Client: The target is a HicA family addiction module toxin from a Dehalococcoidia bacterium: MGQRLPRVSWRECNKVLKRDGWYEVRQSGDHHHYAHPSKLGLVTIPEQVTLAMPLLKSVLKQAAISNEQFIKLLKGRD

The starting nanobody, numbered sequentially, is: QVQLVESGGGLVQAGDSLRLSCAASGRTDDIIYVAWFRQAPGKEREFVAAIIWKVGVPYYADSVRGRFTISKDNAKNTVNLRMNSLKSEDTAIYYCAALVDPYGGNYVDPSDYDYWGQGTQVTVSS

Predicted structure:
């Protein structure tokens, strides 16, 4: 269920990352960098009004967030 | 750009506790992780513990989990490693390191760390 990713802004993606437990740990220009207390590596989001779909898919892969979980987290704090 | 100075090493007996400190100076706002690595004679540097500089979230190697505690003193820009229940296999030179490159985010890999302290010897006698 929920295999199709919606088009989202960088701000919406930032909210999803934070709801999944990621912390913004640095900003380099318009790039935001995140770390997680139990997941290895950093994730980076550029400030795009609408994230390109290949970029969003790469971010979710790096963050180990399924499409289903992404959709749940996107709607979880309305 | 970032300078790190370790202190607190020494000779202790098995079962004892010891506290290492790592004072950071320079461009400390650039730091993503501070970590402790250790190196026993003839071995490669191995990960001990790391902390996210900005938010204070800790990580531990399995070999030290439950015995060691990493923490940050924000007022002093100092990262501390409290080592409890020390064992002879904890004998090593302990190095403090800082990772500032947002694209080298493997906190367990010493090659991702940009700045290093001089090291401090910890010797645990049985």

Consultant: All structures and binding effects here are computed and would need experimental confirmation.

Client: How do the nanobody mutations V to T at position 100, P to L at 102 and Y to L at 103 affect binding?

Consultant: Predicted strength is about the same, so the start remains the baseline. T100 keeps the backbone hydrogen bond to target R26. L102 adds contact with target R26 while L103 loses target H33, perhaps an even trade.

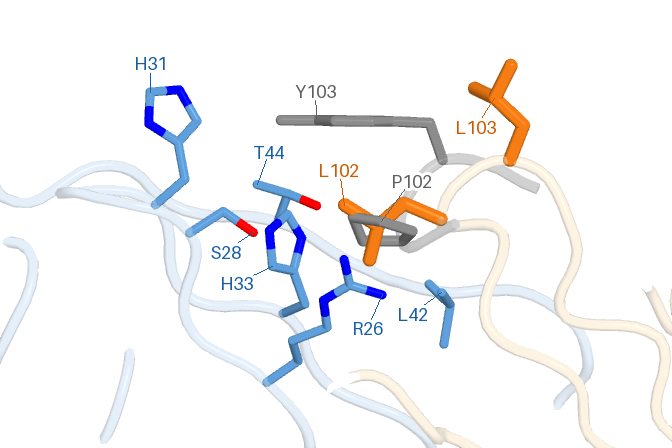
P to L at 102 and Y to L at 103 near target R26 and H33, with old side chains gray, new ones orange and target residues blue. Throughout, dashed lines are the polar contacts of just the one model drawn; the text counts only contacts that most of the models share.

Client: Does N to I at position 106 make the association less stable?

Consultant: Yes, it is predicted to. N106 lies against target L40, which might seem to suit isoleucine, yet no reliable pose emerges. The polar amide may help shape CDR3.

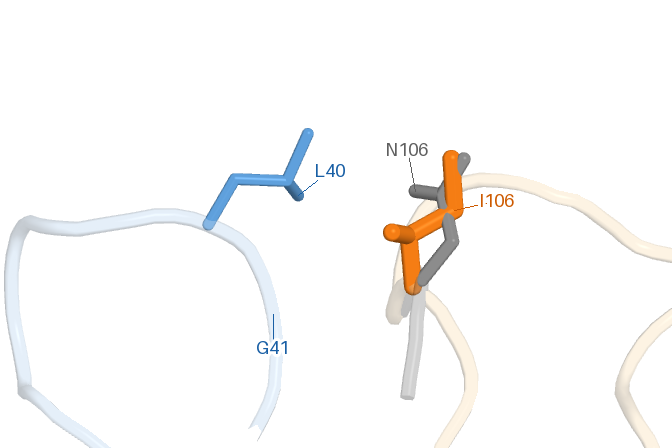
N to I at 106, overlaid on the baseline pose near target L40 and G41.

Client: Does the mutant with Y to W at position 59 bind more tightly?

Consultant: No, less tightly in the prediction, with uncertain placement. In CDR2, Y59 rests on target H36 and P37 and hydrogen-bonds to the H36 backbone. Tryptophan probably cannot reproduce that geometry.

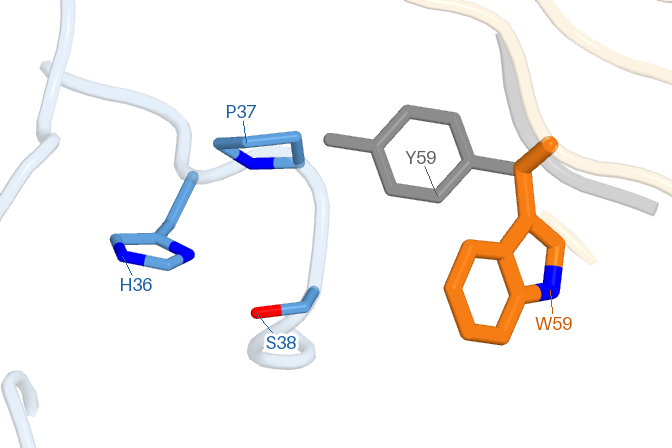
Y to W at 59 near target H36, P37 and S38.

Client: True or false: V to H at position 55, Y to H at 59 and V to Y at 100 favor binding.

Consultant: False; they are expected to disfavor it. The baseline's contacts from these positions to target Y23, H36 and R26 give way to an unresolved pose. Losing Y59 is a plausible cause, though not isolated here.

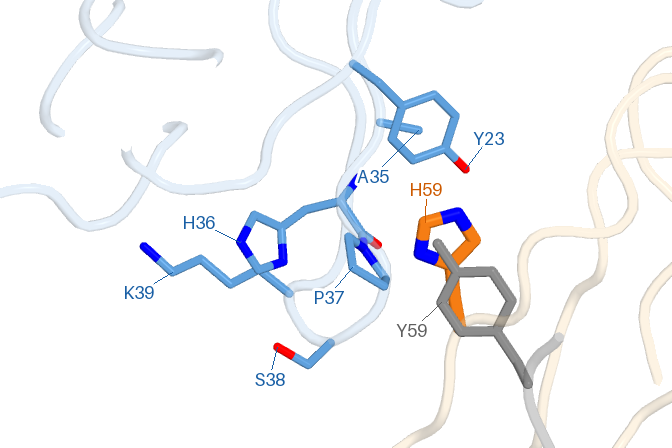
Y to H at 59 near target H36 and P37.

Client: Does K to N at position 54 improve binding, or is it a liability?

Consultant: Neither; it is modelled as neutral and is not kept. Packing on target V25 is exchanged for a hydrogen bond to the target's E24 backbone. Elsewhere, binder Y33 gains target A35 and binder D30 loses packing on target R26.

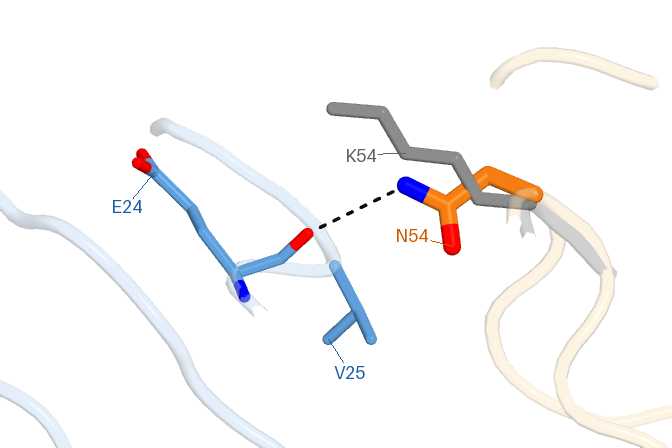
K to N at 54 near target E24 and V25.

Client: What is the impact of D to N at position 30, I to V at 52 and Y to M at 59?

Consultant: Predicted strength decreases, and the pose is unreliable. The mutations remove the charge pairing with target R26, shorten the side chain on target V25 and delete the hydroxyl near target H36. Any could matter.

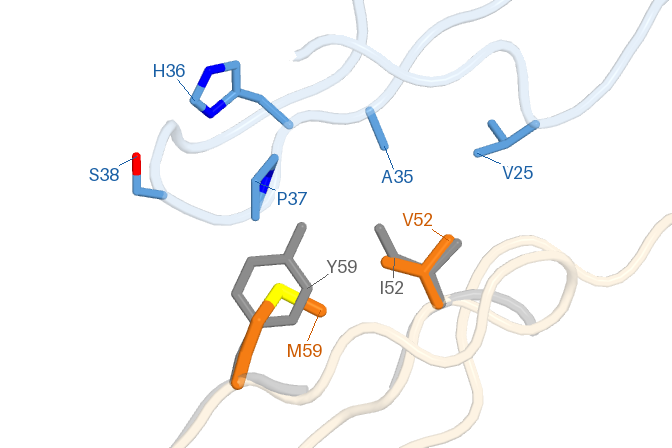
Y to M at 59 and I to V at 52, overlaid near target V25, H36 and P37.

Client: Does D to N at position 101 destabilize the association?

Consultant: No, it is predicted to become more stable, making this the new baseline. D101 only grazes target L42, and N101 grazes both L42 and R26. Such faint contacts explain little; removing the charge may benefit CDR3 itself.

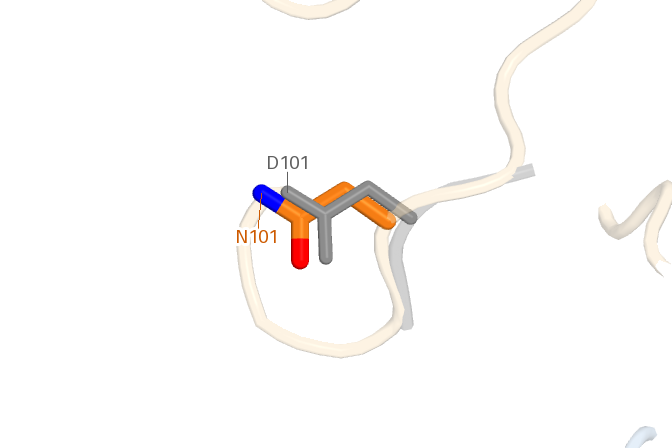
D to N at 101, with no target residue close enough to draw.

Client: Does I to W at position 52 give tighter binding?

Consultant: No, computed binding is far weaker, with no dependable pose. I52 sits on target V25, and the much larger ring may not be accommodated in this setting.

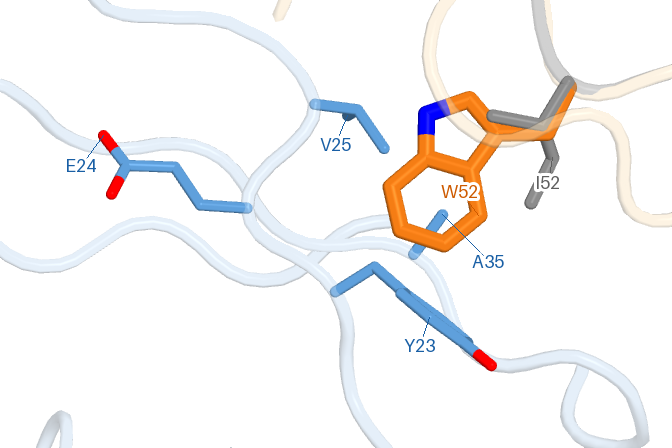
I to W at 52, overlaid near target Y23, V25 and A35.

Client: True or false: I to W at position 52, Y to D at 107 and D to N at 109 favor binding.

Consultant: False; the prediction strongly disfavors them and leaves the pose uncertain. Besides enlarging residue 52, they replace the ring lying on target L40 with a charge. D109 has no consistent target contact to lose.

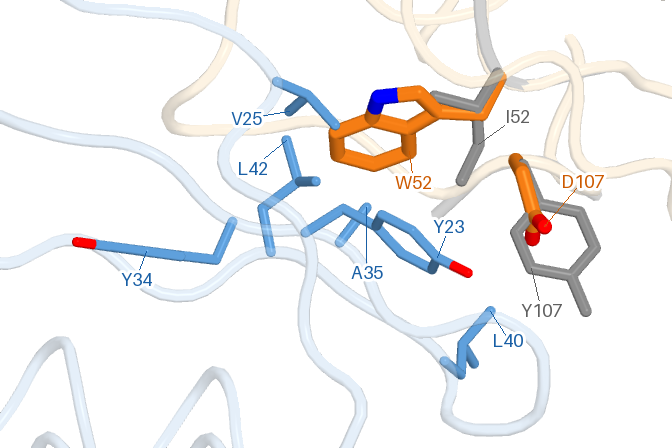
I to W at 52 and Y to D at 107, overlaid near target V25 and L40.

Client: Are I to W at position 52, Y to W at 103 and P to E at 110 an improvement or a liability?

Consultant: A large predicted liability, without a trustworthy pose. In the baseline, Y103 lies on target H33 and T44, and P110 has no lasting contact. W52 alone does similar harm, so this says little about the other two.

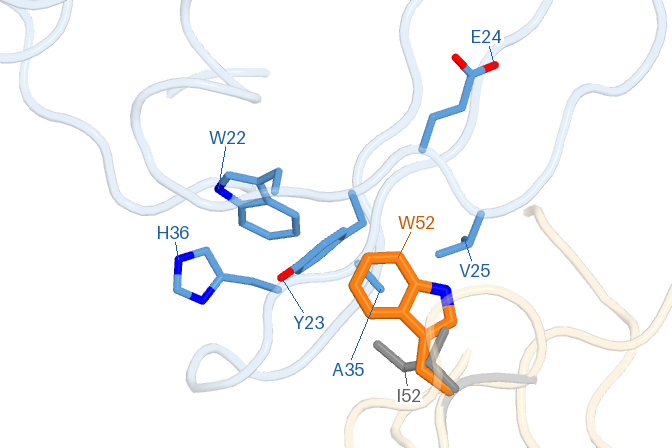
I to W at 52, overlaid near target Y23, V25 and H36.

Client: How do V to I at position 57, Y to W at 103 and V to P at 108 affect binding?

Consultant: Predicted strength increases, and all three enter the baseline. I57 retains target Y23 and P37. The broader W103 ring adds target H31 to H33 and T44, while P108 newly meets target L40 and may stiffen CDR3. The credit cannot be divided.

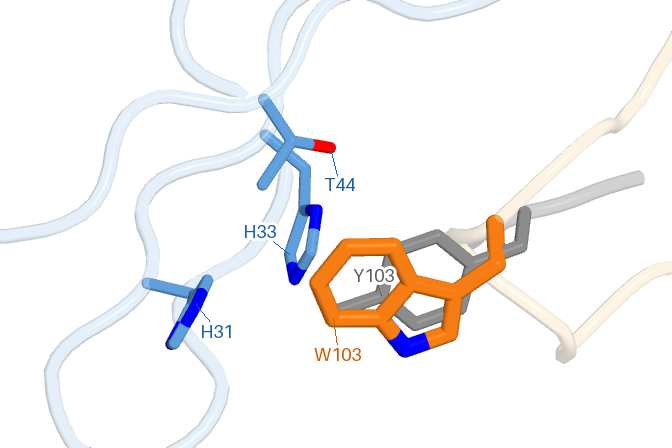
Y to W at 103 near target H31, H33 and T44.

Client: On this baseline, does I to W at position 52 make the association less stable?

Consultant: Yes, much less stable in the model. Isoleucine's packing on target V25 again gives way to uncertain placement, so the last three mutations are not enough to accommodate tryptophan.

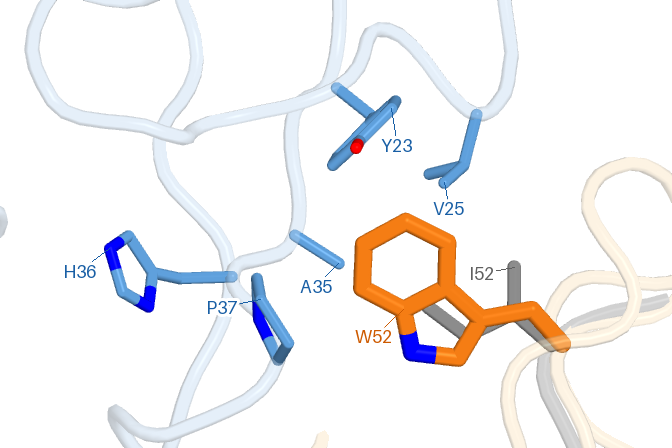
I to W at 52 near target Y23, V25 and P37.

Client: Does the mutant with D to Y at position 30, N to F at 101 and P to K at 108 bind more tightly?

Consultant: No, far less tightly by prediction, with no settled pose. It gives up the salt bridge to target R26, adds bulk near target L42 and puts a charge beside hydrophobic target L40, all possible costs.

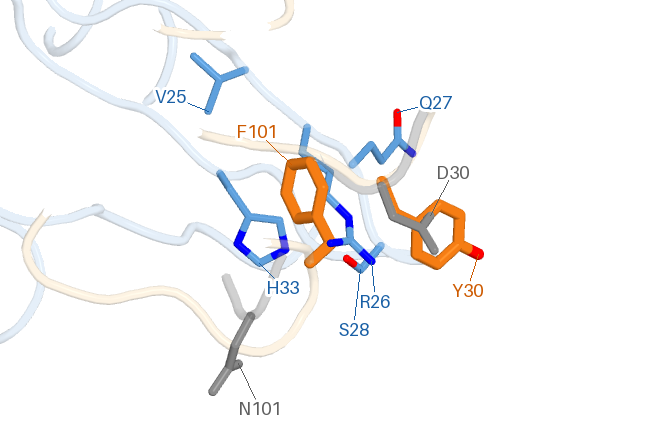
N to F at 101 and D to Y at 30, overlaid near target R26 and H33.

Client: True or false: on the current baseline, I to W at position 52, Y to D at 107 and D to N at 109 favor binding.

Consultant: True, the predicted gain is large, and this becomes the baseline. Where I52 meets target V25, W52 spans Y23, V25, A35, H36 and P37. D107 only brushes target L40, and N109 still makes no regular contact. Binder Y33 now reaches target L40 and G41, hydrogen-bonding to the G41 backbone. Binder D30 loses its salt bridge and packing with target R26, and binder K54 leaves target V25.

The same trio hurts before the mutations at 57, 103 and 108, and W52 alone hurts after them, so something from each set appears necessary. Perhaps a reshaped CDR3 lets the nanobody settle differently, making room for the ring.

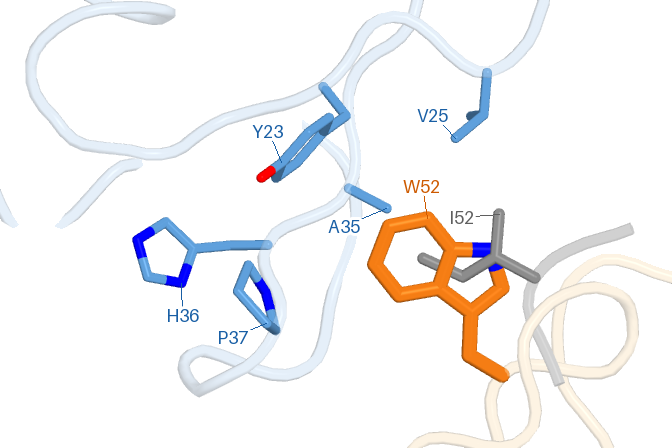
I to W at 52 near target Y23, V25, A35, H36 and P37.

Client: Do I to W at position 32, V to D at 100 and N to W at 101 help or hinder?

Consultant: They are predicted to hinder greatly, leaving no credible pose. I32 fits against target R26 and L42, V100 bonds to R26 through its backbone, and N101 skims L42. Two tryptophans may crowd this area.

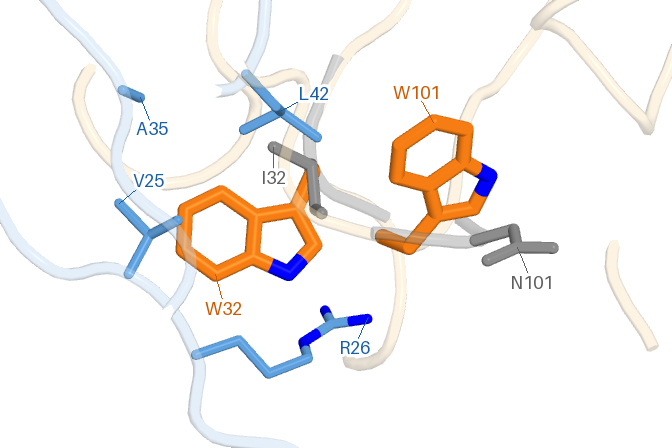
I to W at 32 and N to W at 101, overlaid near target R26 and L42.

Client: What is the impact of L to M at position 99, D to F at 107 and P to V at 108?

Consultant: Predicted strength falls sharply, and placement becomes doubtful. The original residues only brush target L42 or L40. Restoring a ring at 107 and removing proline may undo the arrangement that admits W52.

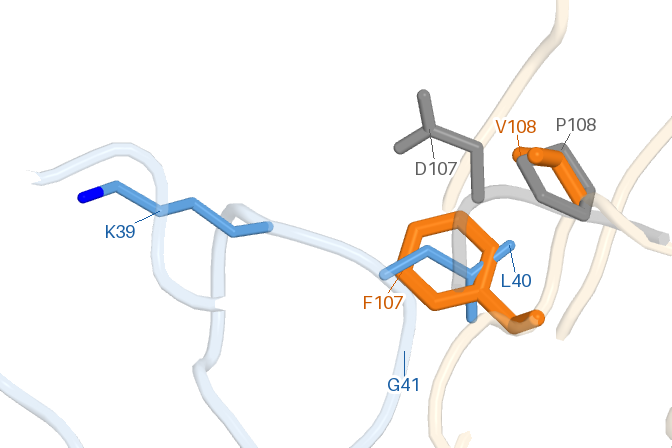
D to F at 107 and P to V at 108, overlaid near target K39, L40 and G41.

Client: Do D to M at position 29, I to V at 57 and G to F at 105 destabilize the association?

Consultant: Yes, the predicted loss is large. Residue 29 still grazes target R26 and residue 57 still meets target P37, while 105 loses a faint contact with target L42. That hardly explains the drop, though glycine's flexibility may matter to CDR3.

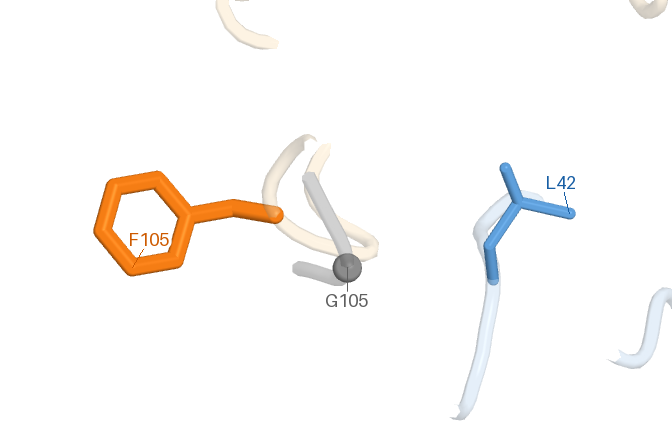
G to F at 105 near target L42.

Client: Which design is best overall, and what does this target want?

Consultant: The best, predicted to bind far better than the start and with a confident pose, carries W52, I57, N101, W103, D107, P108 and N109: QVQLVESGGGLVQAGDSLRLSCAASGRTDDIIYVAWFRQAPGKEREFVAAIWWKVGIPYYADSVRGRFTISKDNAKNTVNLRMNSLKSEDTAIYYCAALVNPWGGNDPNPSDYDYWGQGTQVTVSS

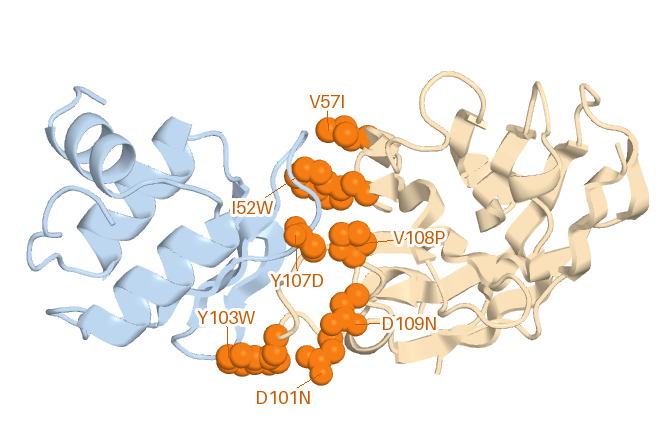
The final complex, target pale blue and binder pale orange, with side chains that differ from the start as orange spheres.

The predictions favor aromatic cover over the target's strands and adjoining loop. Binder W52 covers target Y23, V25 and A35 through P37, with I57 also on P37, while binder W103 covers target S28, H31 and H33. Binder Y33 and Y59 combine packing with hydrogen bonds to the target's G41 and H36 backbones, and join binder F47 and A50 around target L40. Binder I32 supplies an aliphatic side chain against target R26 and L42. The backbones of binder D30 and V100 bond to target R26, and that of P102 to target H33; the salt bridge appears dispensable.

They favor a small, neutral amide at binder position 101 and disfavor replacing Y59 or putting isoleucine at 106. Added bulk at 32, 101 or 105 is suspect, though seen only in combinations. Above all, they favor W52 only with its accompanying mutations, so avoid introducing it alone.